Engineer: How does a small helical binder cover a patch of leucine, isoleucine and alanine while also satisfying the charged side chains and exposed backbone around it? The target is a putative PIN family toxin from a toxin-antitoxin system.

Target sequence: MKITVDTNILISATFWNGDSQKIIELVEEKKVILVLSKEILKEYAEVLQYKDVQEKVEKHKLALKHSILKIAQLSTIVEPHQKLSIIKDDPDDNIILECALEGKVDYIISQDKHLLKFNGFEGIKILTPKDFLQVFLKEKS

Starting minibinder, 65 residues: QSPEENDVKLKKEFFIEEIAKLQGYVTKARDEEGDLAKAQRFQNQKEDHEATLAKIEAELARLQQ

Modelled complex:
Amino acid sequence: MKITVDTNILISATFWNGDSQKIIELVEEKKVILVLSKEILKEYAEVLQYKDVQEKVEKHKLALKHSILKIAQLSTIVEPHQKLSIIKDDPDDNIILECALEGKVDYIISQDKHLLKFNGFEGIKILTPKDFLQVFLKEKS
Amino acid sequence: QSPEENDVKLKKEFFIEEIAKLQGYVTKARDEEGDLAKAQRFQNQKEDHEATLAKIEAELARLQQ
Repeated sequence: MKITVDTNILISATFWNGDSQKIIELVEEKKVILVLSKEILKEYAEVLQYKDVQEKVEKHKLALKHSILKIAQLSTIVEPHQKLSIIKDDPDDNIILECALEGKVDYIISQDKHLLKFNGFEGIKILTPKDFLQVFLKEKS
Repeated sequence: QSPEENDVKLKKEFFIEEIAKLQGYVTKARDEEGDLAKAQRFQNQKEDHEATLAKIEAELARLQQ
């Protein structure tokens, strides 16, 4: 079972206990294969460098659950060959679709309404973190 | 080249680029902003990335044997 996640899922898994963090645990346990691209990793690293994010980590001494180092090591990196412009209002959503298509993933995991509206893309299902965990539990049983 | 080797090469490229960015942040914080604590935080991140890059390079060398 292969997945691609959007950058907000990676951020959520880094800072909070929740469904996104549970999904990254499944990747860590090698029950799910995480497929990313350099573009997604660069965006994740960039968001982590925002002044507001850095100040919160320093001020509150947050123990990050994941890091750019760990996420990069846990993932399989692909290089998309096909550039898409399907979602004109959000170029970052096209980056997620390009990665998922190149990786031939089973699922895209996102909270983004633009992605979720597709209700499927090239045989790839687009699910929220909660819905993915429910699908995973049913396939396990 | 194998899919595993290609994956490791892409990770190497990513960390090289991030290390270069972090060095720029170190220099800016130190030389332009005069913020030595901020510069040290970026330097620590850079060193962690360099350690990870070294592991990635070792893995790539092993795969190419």

Analyst: Every structure and binding effect here is a computational judgment from a model's assessment of the interface, not a measurement. The binder's first helix supplies most of the starting contacts, and its second reaches the target's Gln49 and Leu69.

Engineer: The first candidate changes tyrosine 25 to alanine and arginine 41 to alanine. What happens?

Analyst: It is predicted to diminish binding greatly, so the start remains the working design. The binder's Tyr25, in the first helix, rests against target Gln49, while Arg41, in the second, grazes target Glu58. With both shortened, no reliable binding arrangement emerges, and neither mutation can be blamed alone.

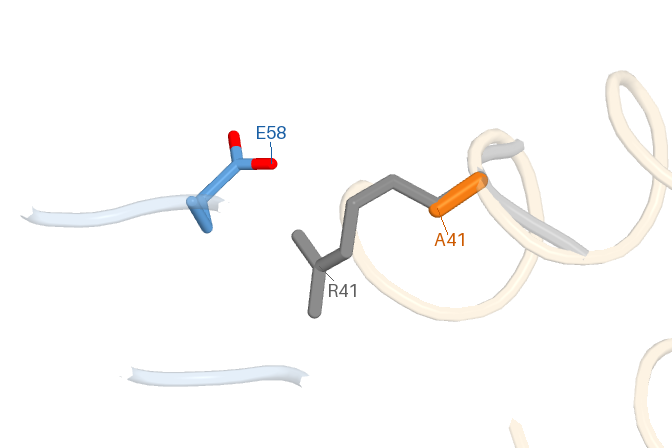
Arginine 41 to alanine near target Glu58, overlaid on the earlier pose, with the old side chain gray, the new one orange and the target blue. The close-ups each come from a single predicted structure, whose polar contacts are dashed; the text follows the consensus of the predictions, so the two can differ.

Engineer: What about aspartate 7 to isoleucine with arginine 41 to glutamine?

Analyst: Predicted binding diminishes sharply. Asp7, early in the binder's first helix, touches target Thr76 and hydrogen bonds to the backbone of target Ile77. Isoleucine's side chain cannot form such a bond, which may matter, but Arg41 changes too, and the new complex is too uncertain to interpret.

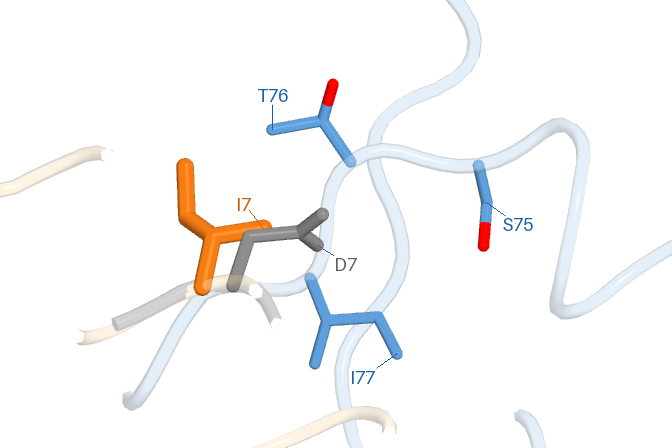
Aspartate 7 to isoleucine beside target Ser75, Thr76 and Ile77.

Engineer: And phenylalanine 15 to methionine?

Analyst: That is predicted to diminish binding. The ring on the first helix covers target Leu69 and Ala72, whereas methionine reaches only Leu69. Binder Thr52 gains contact with that leucine, but the nonpolar patch seems better served by a broad, rigid ring than a flexible chain.

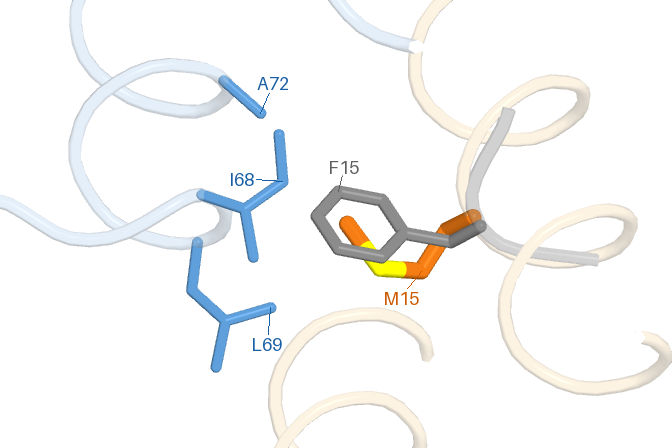
Phenylalanine 15 to methionine with target Ile68, Leu69 and Ala72.

Engineer: How does threonine 52 to glutamate fare?

Analyst: It is predicted to boost binding and enters the working design. Threonine, on the second helix, only brushes target Leu69 and Gln73. Glutamate lies against both and hydrogen bonds to Gln73, so its extra reach probably helps.

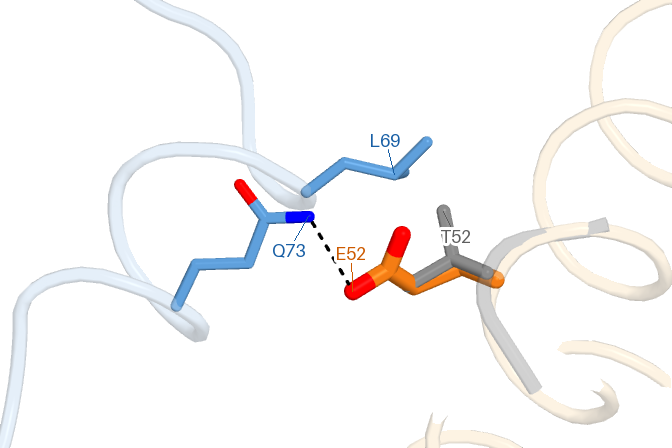
Threonine 52 to glutamate beside target Leu69 and Gln73.

Engineer: Next comes glutamate 18 to lysine with glutamine 45 to leucine.

Analyst: The pair is expected to diminish binding greatly. The binder's Glu18, on the first helix, lightly touches target Lys42 and Ala45, and its Gln45, on the second, hydrogen bonds to target Gln49. Charge repulsion and a lost hydrogen bond are both plausible causes, but the candidate has no dependable placement to distinguish them.

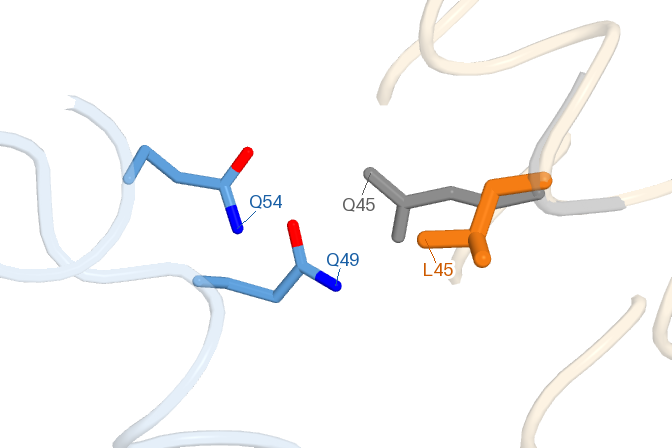
Glutamine 45 to leucine, overlaid on the earlier pose, with target Gln49 and Gln54.

Engineer: What does asparagine 44 to aspartate do?

Analyst: Predicted binding is essentially unchanged, and asparagine stays. Neither side chain at this second-helix position holds a lasting contact with the target, which may be why the added charge matters little.

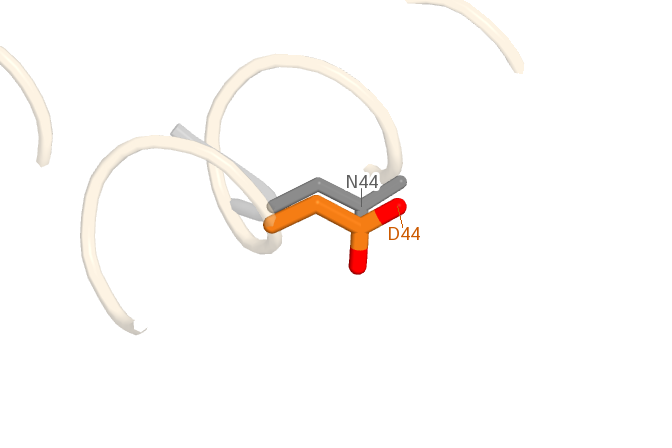
Asparagine 44 to aspartate, with no target residue near enough to draw.

Engineer: And glutamate 18 to histidine?

Analyst: It is predicted to diminish binding substantially. Faint contacts with target Lys42 and Ala45 become faint contacts with Ala45 and Ile68. Losing a negative charge near Lys42 may hurt. Yet contacts appear elsewhere, including a salt bridge from binder Lys21 to target Glu46, so the contacts do not explain a loss this large.

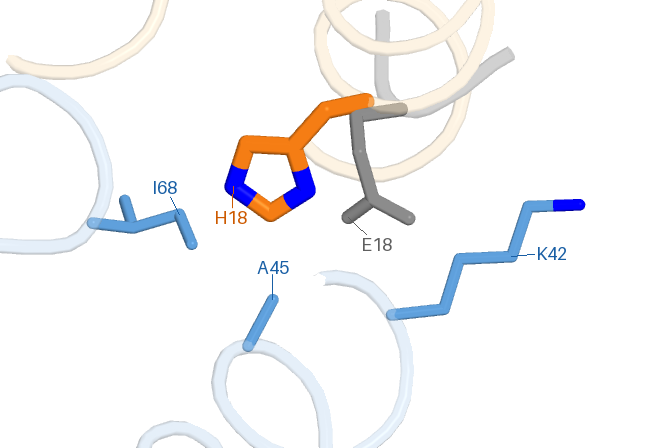
Glutamate 18 to histidine near target Lys42, Ala45 and Ile68.

Engineer: Suppose we change alanine 37 to glutamate and phenylalanine 42 to tyrosine.

Analyst: Together they are predicted to boost binding, and both are carried forward. On the binder's second helix, position 37 has no stable target contact before or after, and either ring at 42 merely skims target Gln49. The surface becomes more polar, but the contacts reveal neither a cause nor which mutation matters.

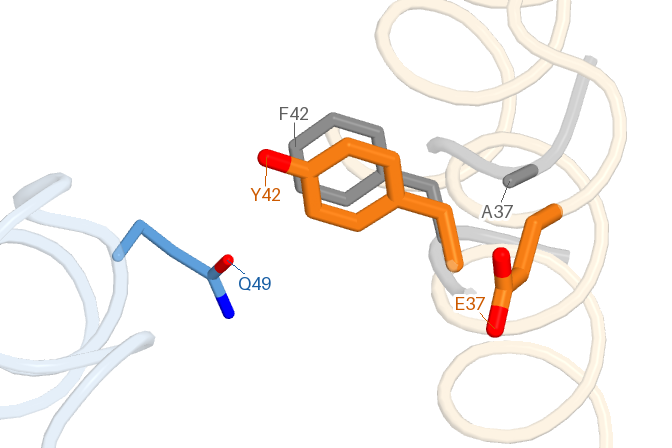
Phenylalanine 42 to tyrosine and alanine 37 to glutamate, with target Gln49.

Engineer: What follows from lysine 11 to histidine?

Analyst: Modelled binding is greatly diminished. From the first helix, Lys11 lies along target Ile77 and hydrogen bonds to the target backbone at Ala72 and Ser75. Histidine leaves the binder without a convincing pose. It probably lacks the length and charged tip that suit lysine to backbone carbonyls.

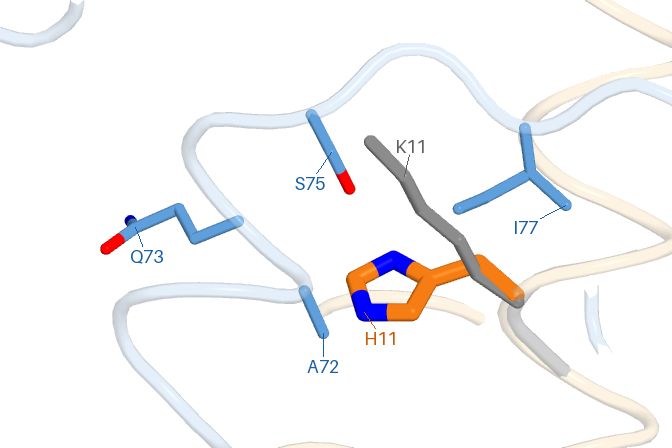
Lysine 11 to histidine, overlaid on the earlier pose, with target Ala72, Gln73, Ser75 and Ile77.

Engineer: How about leucine 10 to arginine plus histidine 49 to valine?

Analyst: This candidate is predicted to diminish binding sharply. Leu10, on the first helix, nestles among target Lys38, Ile77, Val78 and Glu79. Arginine adds a hydrogen bond to the Ile77 backbone but loses Lys38. On the second helix, valine gives up histidine's contact with target Leu69. Binder Lys11 also shifts a backbone bond from target Ala72 to Gln73, so several causes are possible.

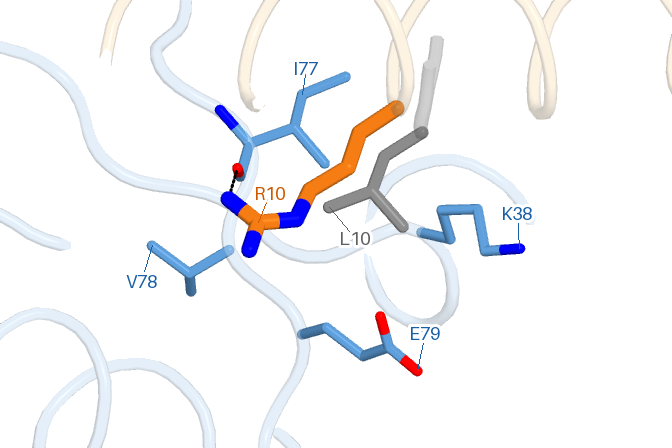
Leucine 10 to arginine among target Lys38, Ile77, Val78 and Glu79.

Engineer: And leucine 10 to arginine alone?

Analyst: It too is predicted to diminish binding, though less. Arginine bonds to the target's Ile77 backbone and forms a salt bridge with its Glu79, but again loses Lys38. Leucine's compact nonpolar fit appears worth more than those polar gains. The milder loss suggests that valine added to the previous candidate's damage.

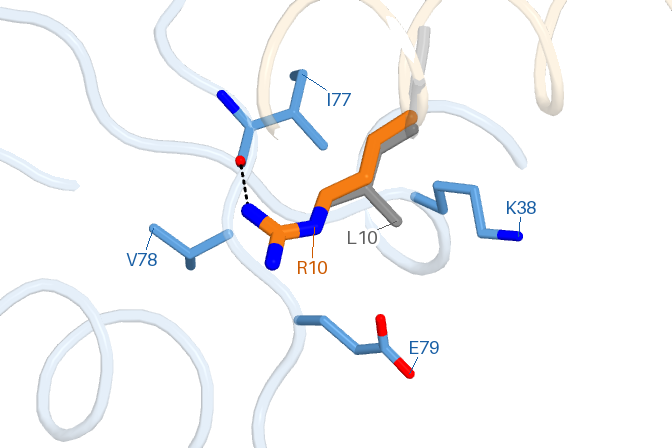
Leucine 10 to arginine with target Lys38, Ile77, Val78 and Glu79.

Engineer: Where does aspartate 7 to serine lead?

Analyst: It is predicted to boost binding, so the working design takes it. Serine keeps the hydrogen bond to the target's Ile77 backbone and also settles against that residue. A small, neutral hydroxyl may fit beside the strand more easily than a carboxylate.

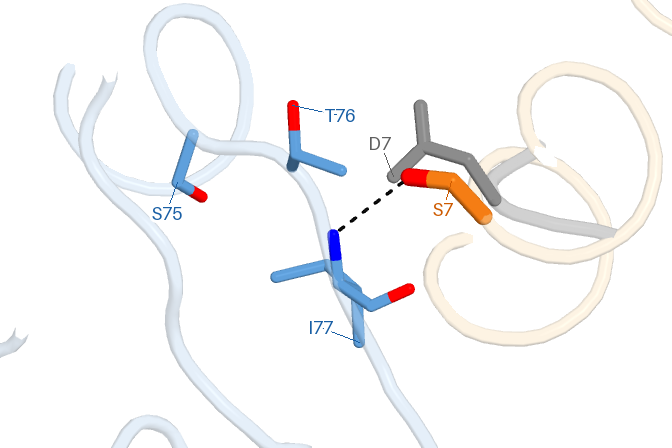
Aspartate 7 to serine beside target Ser75, Thr76 and Ile77.

Engineer: What about tyrosine 25 to arginine?

Analyst: Expected binding stays about level, and tyrosine remains. Arginine preserves the contact with target Gln49 and adds a salt bridge to target Glu46. That pairing may only repay the cost of drawing the charges away from water.

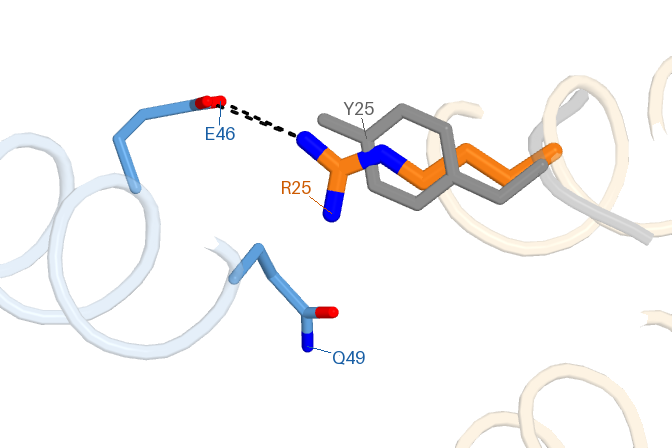
Tyrosine 25 to arginine near target Glu46 and Gln49.

Engineer: Now take glutamate 18 to tyrosine with glutamate 50 to glutamine.

Analyst: They are predicted to diminish binding greatly. Binder Tyr18 presses against target Ala45 and Ile68, where glutamate only grazed Ala45, but binder Gln45 loses its hydrogen bond to target Gln49. Position 50, on the second helix, has no persistent contact either way. The histidine result casts suspicion on position 18, though this pair cannot isolate it.

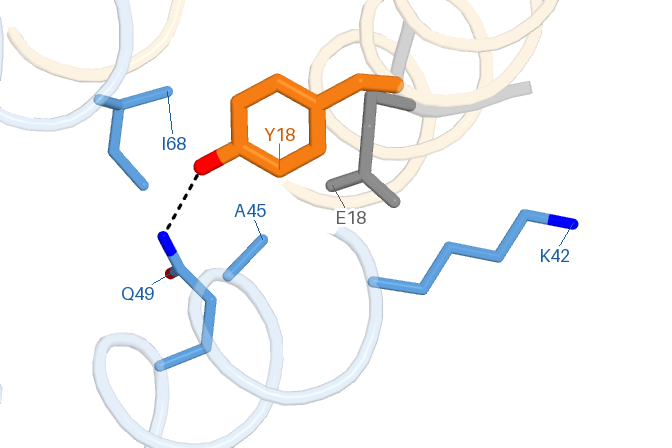
Glutamate 18 to tyrosine with target Lys42, Ala45, Gln49 and Ile68.

Engineer: And glutamate 17 to tyrosine with histidine 49 to tryptophan?

Analyst: Computed binding diminishes steeply. Glu17, on the first helix, forms salt bridges with target Lys38 and Lys42, whereas tyrosine simply leans on Lys42. Tryptophan reaches target Ile68 as well as Leu69. Meanwhile, binder Glu13 approaches the like charge of target Glu79, and binder Arg41 and Gln45 lose contacts. The added bulk seems a poor trade for the polar pairings.

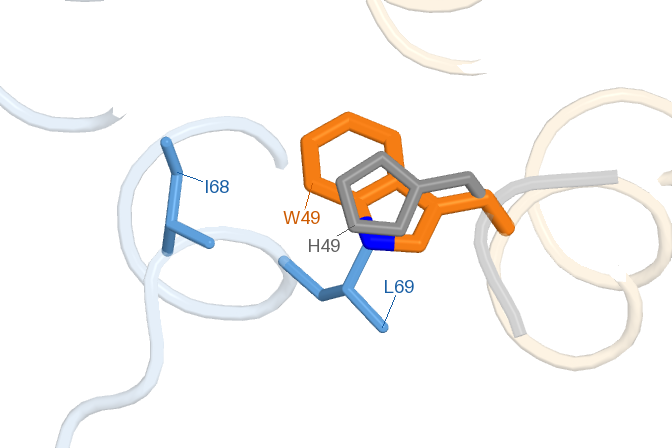
Histidine 49 to tryptophan beside target Ile68 and Leu69.

Engineer: What comes of arginine 41 to asparagine with histidine 49 to leucine?

Analyst: The combination is predicted to diminish binding. In the working design, Arg41 forms a salt bridge with target Glu58 and His49 rests on target Leu69. Neither replacement keeps a steady contact. Asparagine is probably too short and leucine may have an unsuitable shape, but their shares are unresolved.

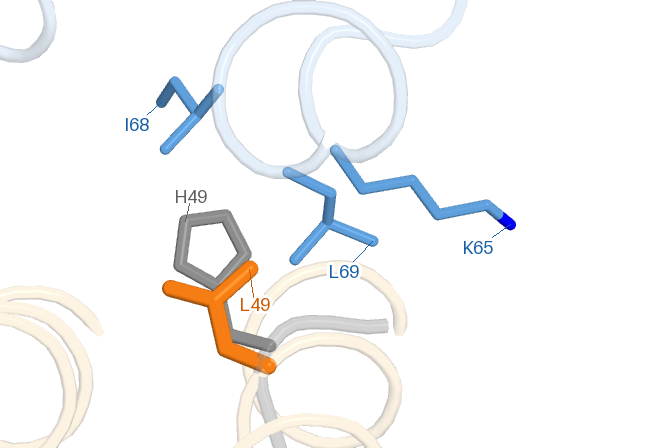
Histidine 49 to leucine near target Lys65, Ile68 and Leu69.

Engineer: Which design comes out best overall?

Analyst: The one combining aspartate 7 to serine, alanine 37 to glutamate, phenylalanine 42 to tyrosine and threonine 52 to glutamate. Together these are predicted to boost binding greatly over the start, with a confidently modelled interface.

Final sequence: QSPEENSVKLKKEFFIEEIAKLQGYVTKARDEEGDLEKAQRYQNQKEDHEAELAKIEAELARLQQ

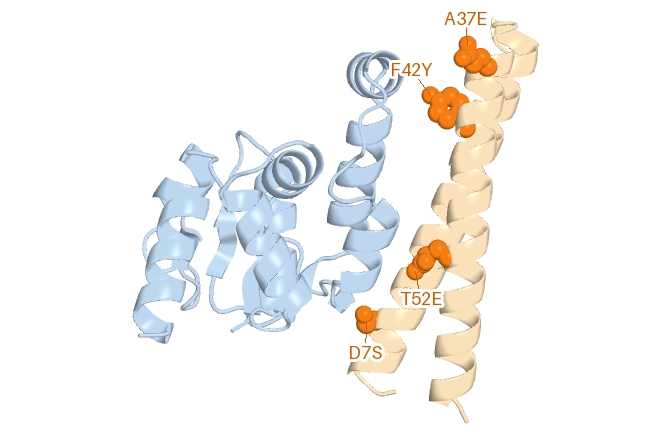
The final complex, with the target pale blue, the binder pale orange and side chains that differ from the start as orange spheres.

Engineer: So what does this target want from a binder?

Analyst: The predictions favor a nonpolar center on the first helix: Leu10 against the target's Ile77 and Val78, Phe14 against its Leu41 and Ile68, and Phe15 over its Leu69 and Ala72. Alongside, the binder's small Ser7 and long Lys11 hydrogen bond to the target backbone. Its Glu13 pairs with target Lys38, and its Glu17 with both Lys38 and Lys42.

On the second helix, the favored design has Arg41 pairing with target Glu58, Gln45 bonding to target Gln49, and His49 and Glu52 resting on target Leu69, although the earlier bond to target Gln73 does not persist. Binder position 25 accepts tyrosine or arginine.

The predictions argue against arginine at binder position 10, histidine at 11 and methionine at 15. Every candidate replacing binder Glu18 fares much worse, despite that residue's faint contacts. Those replacing Arg41 or His49 also lose ground, though always with another mutation present. Extra contacts alone are a poor guide to predicted binding here.